# Design review: a minibinder against UPF0225 protein AUJ55_09995

The binder covered a patch of the bacterial UPF0225 protein AUJ55_09995 where strands presented aromatic and aliphatic side chains, bordered by loops, helical segments and several charged residues. The 86-residue minibinder met this surface mainly through helix 5, with helices 2 and 3 also making contact.

Target sequence: MNDIAPPAPLCPCGSGLALADCCKPYLSGARDAPTARALMRSRYTAYVLLDESYLLKSWHSTTRPKTLGLQEDRRIEWLGLTVEGWEDGEPESERGVVTFTARFKVGDKREQIREASRFLREEGAWRYLDGTMLPPTTASKEAKTGRNDPCPCGSGKKFKRCCGG

Starting binder sequence: QSKEELKEIIREAFPGIDEQILEEIYRAAYENGITTERQLRRLLRRLKRRLKKHGESPEKAAKGQNFPQFMHYVHSIILKMKEEAQ

Predicted complex (target, then binder):
Amino acid sequence: MNDIAPPAPLCPCGSGLALADCCKPYLSGARDAPTARALMRSRYTAYVLLDESYLLKSWHSTTRPKTLGLQEDRRIEWLGLTVEGWEDGEPESERGVVTFTARFKVGDKREQIREASRFLREEGAWRYLDGTMLPPTTASKEAKTGRNDPCPCGSGKKFKRCCGG
Amino acid sequence: QSKEELKEIIREAFPGIDEQILEEIYRAAYENGITTERQLRRLLRRLKRRLKKHGESPEKAAKGQNFPQFMHYVHSIILKMKEEAQ
Repeated sequence: MNDIAPPAPLCPCGSGLALADCCKPYLSGARDAPTARALMRSRYTAYVLLDESYLLKSWHSTTRPKTLGLQEDRRIEWLGLTVEGWEDGEPESERGVVTFTARFKVGDKREQIREASRFLREEGAWRYLDGTMLPPTTASKEAKTGRNDPCPCGSGKKFKRCCGG
Repeated sequence: QSKEELKEIIREAFPGIDEQILEEIYRAAYENGITTERQLRRLLRRLKRRLKKHGESPEKAAKGQNFPQFMHYVHSIILKMKEEAQ
């Protein structure tokens, strides 16, 4: 058998590591995510891979939905993740906050979600609790809204002459 | 349909909704061609049905519980409504 292997796929979370060396150990249950930001990256990867089981497992019990219906959302295409910052969420911490932007396409439209997500320990492991929606940054607006597109505020003006100017 | 009229419809459907969440629903709907009262009420009915199907409270969702998943439902429903209109 040839010793040549295909290149390992990169982790969808955008870390630059192979999936096997980044989020896969957490998704598979081989290891718990050591930090809130590692958990957050693994949850993004779970959305990309339609791994509903992992998402529910990593959700704090007080906020966990019964199901997610990820297969109904197959038409949503993930475009990337930017981790913008964090507070606490270290291996010795009891709580953490991670701020991120996740970008995706719905049909031919680019969209994004920007959030400050809260994380807590539950039974020794990091769990996603909830989050606060944040308005998009300038860079995120450029990725979603073109200069000549209608402004997302609903004014009817072009983006460049409204929120983007 | 004015912006404020449409936003009031959202408030009626989700009493006590967080205003930032309301703004995001309005923006996502309007930018995707959901610009009339009839269209918006259909989106909001489907959104409530989807939340209940998955065991989520519309009241808690409106206050920010599970916000990313909530907005996923919004975008998924909008896409389906656009496909139905073709």

All structures and effects on binding described here were computed, and none was measured. Each variant was compared with the template, meaning the best design up to that point.

## 1. Glu24Ile/Arg27Trp

With Glu24Ile/Arg27Trp in place, the binder was predicted to underperform the template. In binder helix 2, Glu24 had rested against target Met133, close to the like charge of target Glu111, while Arg27 had formed a salt bridge with that glutamate. Two uncharged replacements removed the repulsion and the attraction together. The variant could not be placed reliably on the target, and neither change was kept.

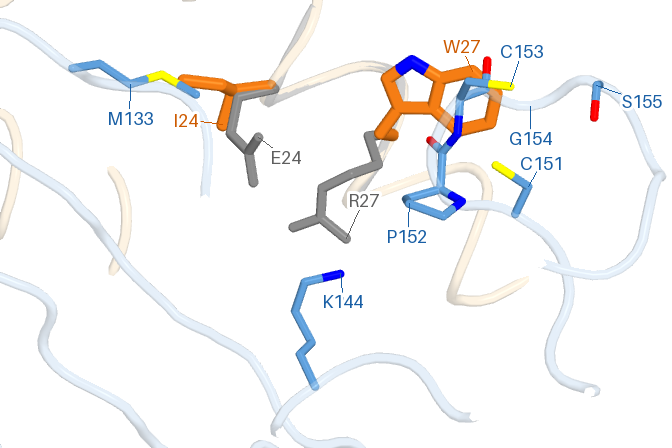
Glu24Ile/Arg27Trp overlaid on the template's pose, with old side chains in gray, new ones in orange and target residues, including Met133, Lys144 and Pro152, in blue. Here and below, any dashes link polar atoms that lie close in one sampled model; the text counts only contacts that most of the models share.

## 2. Glu24Pro

Predicted affinity for the Glu24Pro variant went down sharply. No dependable binding geometry emerged, so the fate of the contact with target Met133 was unknown. Proline lacks the backbone NH that helical hydrogen bonding needs, and distortion of helix 2 may have outweighed any relief of repulsion from target Glu111.

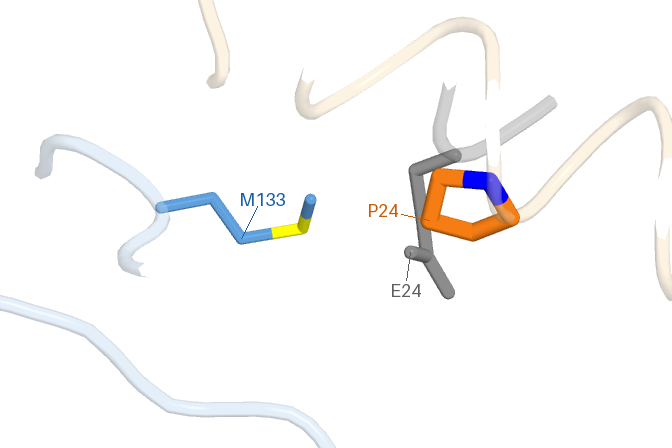
Glu24Pro beside target Met133.

## 3. Arg27Val

With Arg27Val in place, modelled binding fell steeply. Valine is short and neutral and could not reproduce the salt bridge to target Glu111. The complex was too uncertain to inspect, but this single change suggested that the charge pair helped hold helix 2 in place.

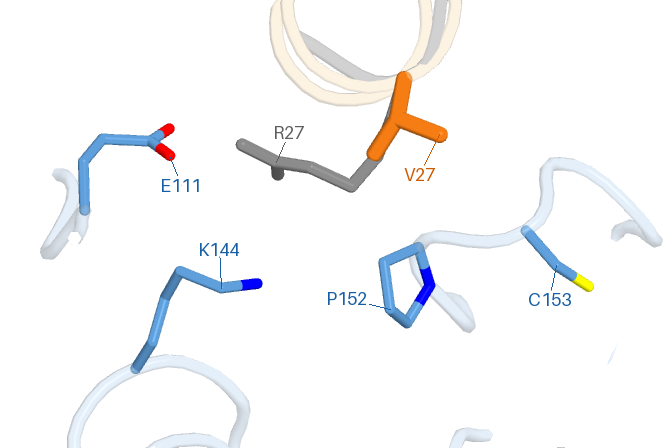
Arg27Val superimposed on the template's pose, near target Glu111, Lys144 and Pro152.

## 4. Tyr30Leu/Met71Lys

The Tyr30Leu/Met71Lys variant was expected to bind far more weakly than the template. Binder Tyr30, in helix 2, had no consistent partner, whereas Met71, in helix 5, had lain against target Ile113. Putting a charge on that nonpolar surface was a plausible cause, although the variant had no reliable placement and an effect of losing the tyrosine could not be excluded.

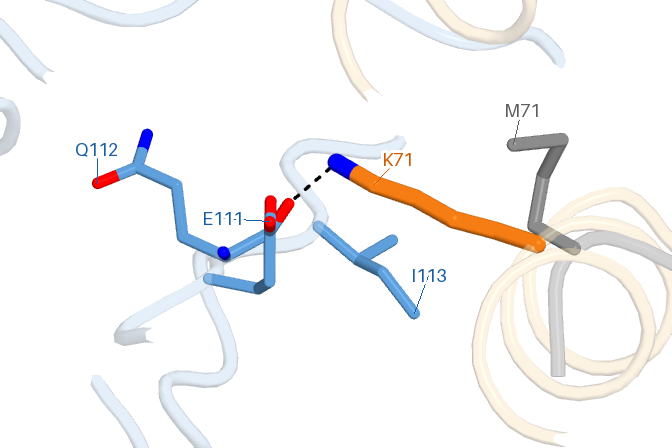
Met71Lys with target Glu111, Gln112 and Ile113.

## 5. Arg27Leu

The model indicated that Arg27Leu greatly weakened the interface. Again the group that paired with target Glu111 was gone and the binder's position became uncertain. Leucine suits helices much better than valine does, so their shared result pointed to the loss of arginine's charge and reach more than to helix instability.

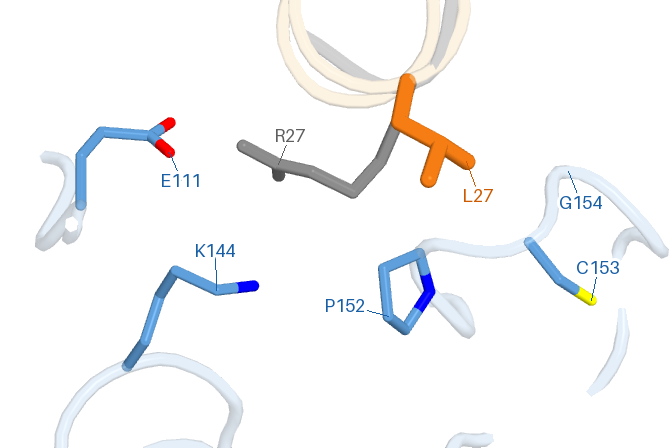
Arg27Leu overlaid on the template's pose, near target Glu111, Lys144 and Pro152.

## 6. His54Tyr/Leu79Tyr

With His54Tyr/Leu79Tyr in place, the binder fell far behind the template in the prediction. His54, in binder helix 3, had made backbone hydrogen bonds with target Lys66 and Thr67, a further hydrogen bond to Thr67, and packing contacts with target Thr67 and Leu68. Binder Leu79, in helix 5, had touched target Arg75 and Val106. Tyrosine may have been too bulky at either site, but there was no trustworthy complex to show which.

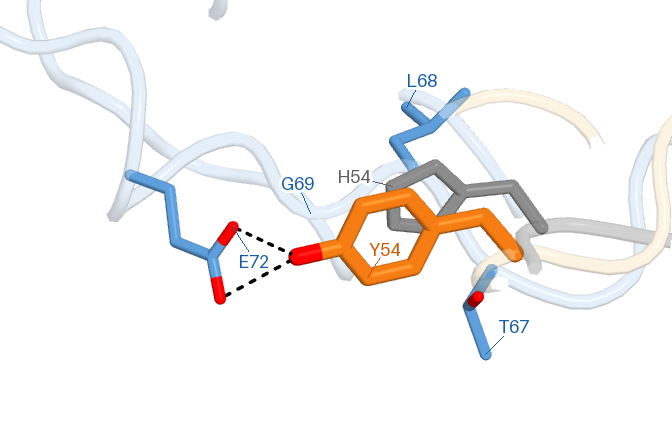
His54Tyr with target Thr67, Leu68, Gly69 and Glu72.

## 7. Lys53Met/Glu83Pro

Predicted affinity for the Lys53Met/Glu83Pro variant dropped heavily. Both changes removed salt bridges, from binder Lys53 in helix 3 to target Glu72 and from binder Glu83 in helix 5 to target Arg75. Proline may also have disturbed the late part of helix 5. The binding mode was unresolved, and the starting design remained the template.

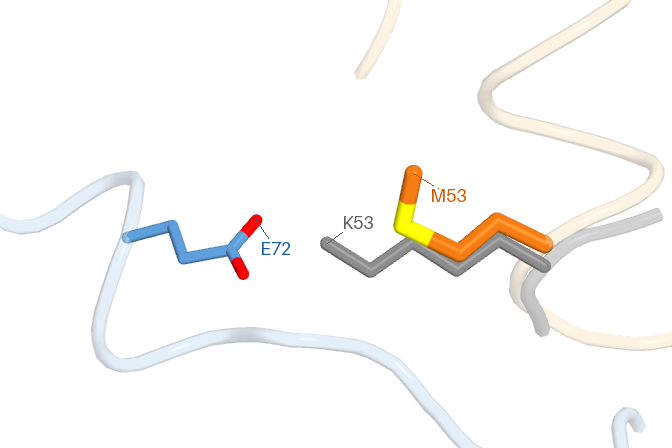
Lys53Met beside target Glu72.

## 8. Ser76Leu

With Ser76Leu in place, computed binding rose greatly. Ser76, in binder helix 5, had hydrogen bonded to target Asp73. Leucine gave up that bond and settled against target Asp73, Arg75 and Ile76, while binder Met71 gained contact with target Met133. The longer side chain probably filled space that serine could not reach, using both the isoleucine and the carbon portions of the charged residues. This variant became the template.

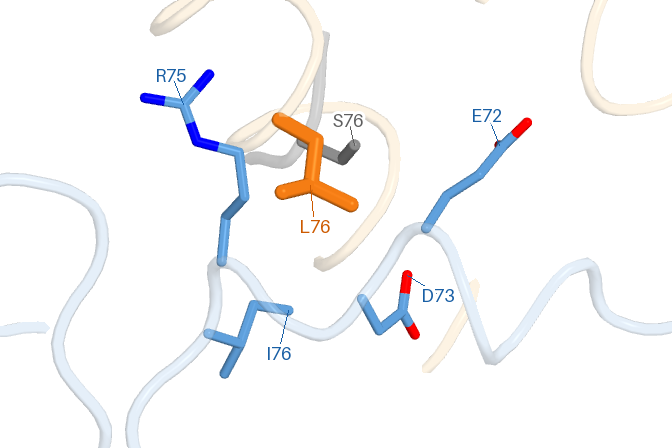
Ser76Leu among target Glu72, Asp73, Arg75 and Ile76.

## 9. Arg27Tyr/Glu31Arg

The Arg27Tyr/Glu31Arg variant was expected to show weaker binding than the template. Binder Tyr27 exchanged the bridge to target Glu111 for a hydrogen bond to target Thr145 and contact with Pro152. Also in helix 2, Glu31 had only grazed target Lys109. Arg31 lay against that lysine, bonded to the target backbone at Arg110 and Lys144, and paired with target Glu111 and Asp149.

Further contacts appeared elsewhere, but binder Gln20 left target Leu134 and Pro135, and binder Met71 left target Met133. The new interactions apparently did not repay the loss of Arg27 and this nonpolar packing, and the changes were dropped.

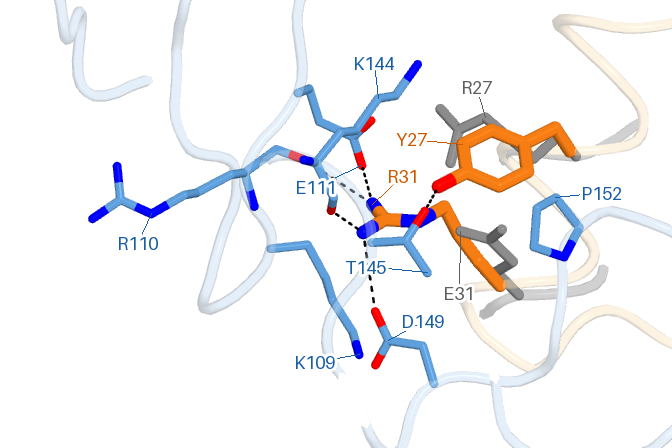
Arg27Tyr/Glu31Arg with target Lys109, Glu111, Thr145, Asp149 and Pro152.

## 10. Asn66Gly/His72Leu

According to the model, Asn66Gly/His72Leu strengthened the interface by a wide margin. His72, in binder helix 5, had sat against target Tyr47, Ile76 and Trp78. Leucine kept those partners and added target Phe104 and Ile113, plausibly matching this hydrophobic pocket better than a polar ring had.

In the preceding binder loop, glycine surrendered most of Asn66's contact with target Trp59. Its flexibility may have helped its neighbours settle, since binder Phe67 gained a backbone hydrogen bond to target Tyr128 and binder Pro68 reached target Ile113. Neither change was tested alone, and both entered the template.

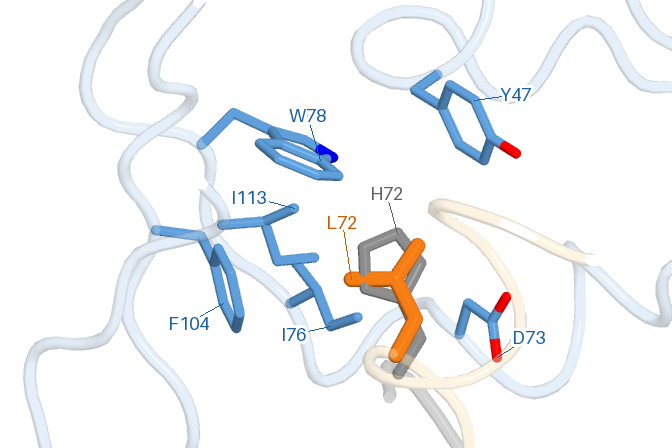
His72Leu among target Tyr47, Ile76, Trp78, Phe104 and Ile113.

## 11. Gln69Phe/Leu72Pro

Carrying Gln69Phe/Leu72Pro, the binder was predicted to perform worse than the template. Binder Phe69 still touched target Leu68 but lost glutamine's hydrogen bond to target Tyr47. Binder Pro72 retained target Ile76, Trp78 and Phe104 but no longer reached Tyr47 or Ile113. A less completely filled pocket, the missing bond or strain in helix 5 could each have contributed. The template was unchanged.

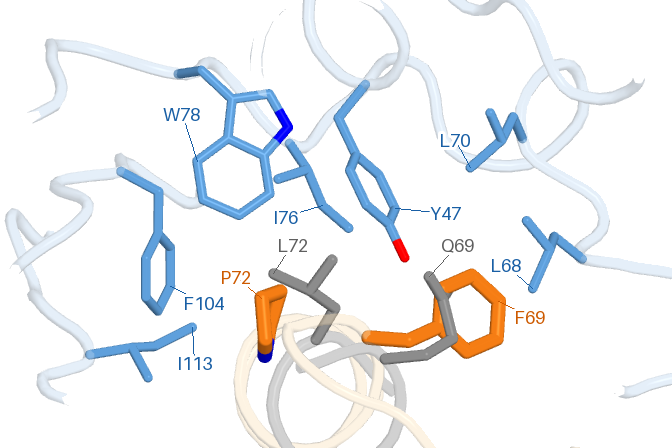
Gln69Phe/Leu72Pro with target Tyr47, Leu68, Ile76, Trp78 and Phe104.

## 12. Arg27Lys/Leu76Tyr

Predicted affinity for the Arg27Lys/Leu76Tyr variant went far down. Although still positive, binder Lys27 did not pair with target Glu111 and merely brushed target Pro136. Binder Tyr76 kept leucine's partners, while binder Leu79 lost target Gly107. The missing salt bridge fitted earlier results at position 27, but crowding by the tyrosine remained possible. Neither change was retained.

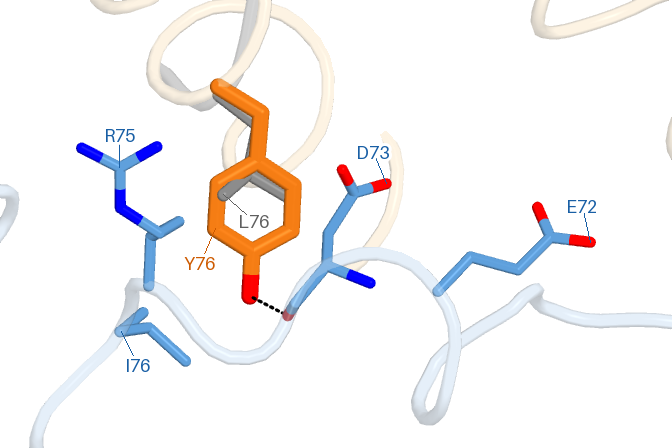
Leu76Tyr with target Glu72, Asp73, Arg75 and Ile76.

## 13. Arg27Tyr/Glu83Phe

With Arg27Tyr/Glu83Phe in place, modelled binding fell sharply. The salt bridges to target Glu111 and Arg75 disappeared, and neither aromatic ring found a lasting partner. Binder Leu76 also lost its contact with target Arg75. Neutral rings seemed poor substitutes at these charged sites, though their separate costs were unknown, and the template stood.

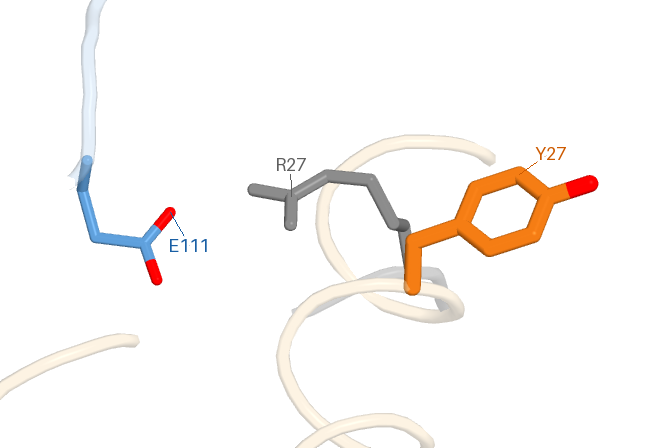
Arg27Tyr with target Glu111.

## 14. Phe67Pro/Pro68Leu

The Phe67Pro/Pro68Leu variant was expected to bind more strongly than the template. Binder Pro67 preserved phenylalanine's contacts with target Glu115 and Met133 and added Gly131, but lost the backbone bond to target Tyr128. Binder Leu68 kept target Tyr47 and Ile113, extended to Trp78 and made a backbone hydrogen bond to target Glu115.

In effect, the proline moved one place earlier at the start of helix 5, where helices generally tolerate it. That probably let leucine reach further into the hydrophobic patch, although only the pair was evaluated. Both changes were carried forward.

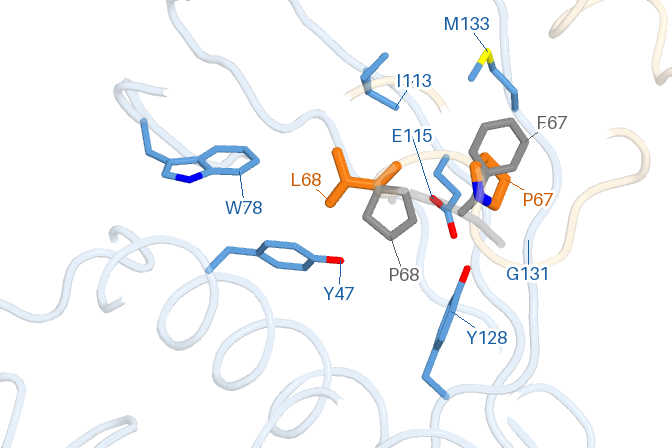
Phe67Pro/Pro68Leu with target Tyr47, Trp78, Ile113, Glu115, Gly131 and Met133.

## 15. Leu76Arg/Glu83Ile

In the model, Leu76Arg/Glu83Ile left the interface about as strong as the template's. Binder Arg76 traded leucine's packing for a salt bridge with target Asp73, contact with Glu72 and hydrogen bonds to the target backbone at Leu68 and Gly69. Binder Ile83 scarcely reached target Arg75, the glutamate's former partner, and binder Lys53 lost its bridge to target Glu72. Gains and losses may have cancelled, and the template was kept.

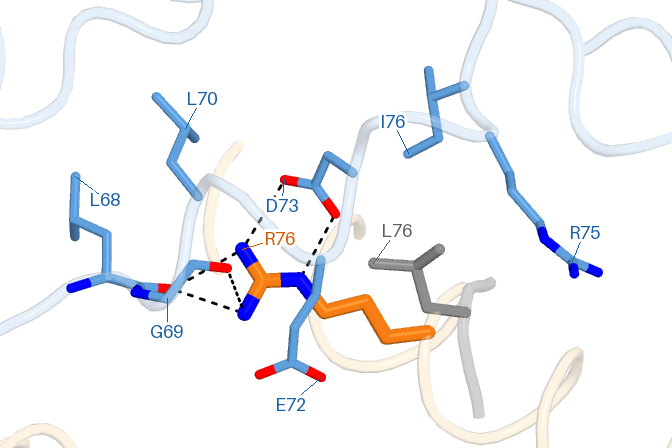
Leu76Arg with target Leu68, Gly69, Glu72 and Asp73.

## What the target wants from a binder

The best design was variant 14, which carried Asn66Gly/Phe67Pro/Pro68Leu/His72Leu/Ser76Leu. It was predicted to bind far better than the start, with a confidently modelled interface.

Final binder sequence: QSKEELKEIIREAFPGIDEQILEEIYRAAYENGITTERQLRRLLRRLKRRLKKHGESPEKAAKGQGPLQFMLYVHLIILKMKEEAQ

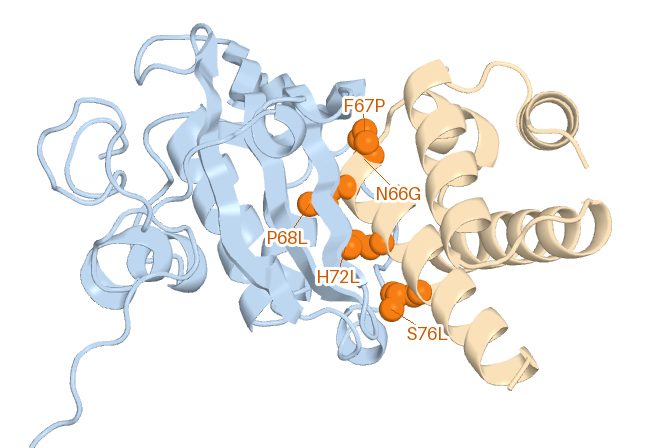
The final complex, with the target in pale blue, the binder in pale orange and side chains that differ from the start as orange spheres.

The predictions favored an aliphatic face on binder helix 5: leucines at 68 and 72 against target Tyr47 and Trp78, methionine at 71 against target Ile113 and Met133, and leucine at 79 against target Val106. Binder Gly66 and Pro67 led into this face, each supported only as part of a pair. Binder position 76 appeared to need more reach than serine offered. Leucine there gave the only gain traced to a single change, and arginine kept pace when combined with Ile83.

Around that core, the predictions favored keeping binder Arg27 opposite target Glu111, since every variant that replaced it ranked lower, even one with lysine. The best design also retained the hydrogen bonds of binder His54 and Gln69, and salt bridges from binder Arg50 and Lys53 to target Glu72 and from binder Glu83 to target Arg75, although losing the last two could apparently be offset.

The predictions argued against proline within a helix beyond its first turn. On the weaker evidence of paired changes, they also disfavored a charge at binder position 71 and large aromatic replacements at 54, 69, 76, 79 and 83.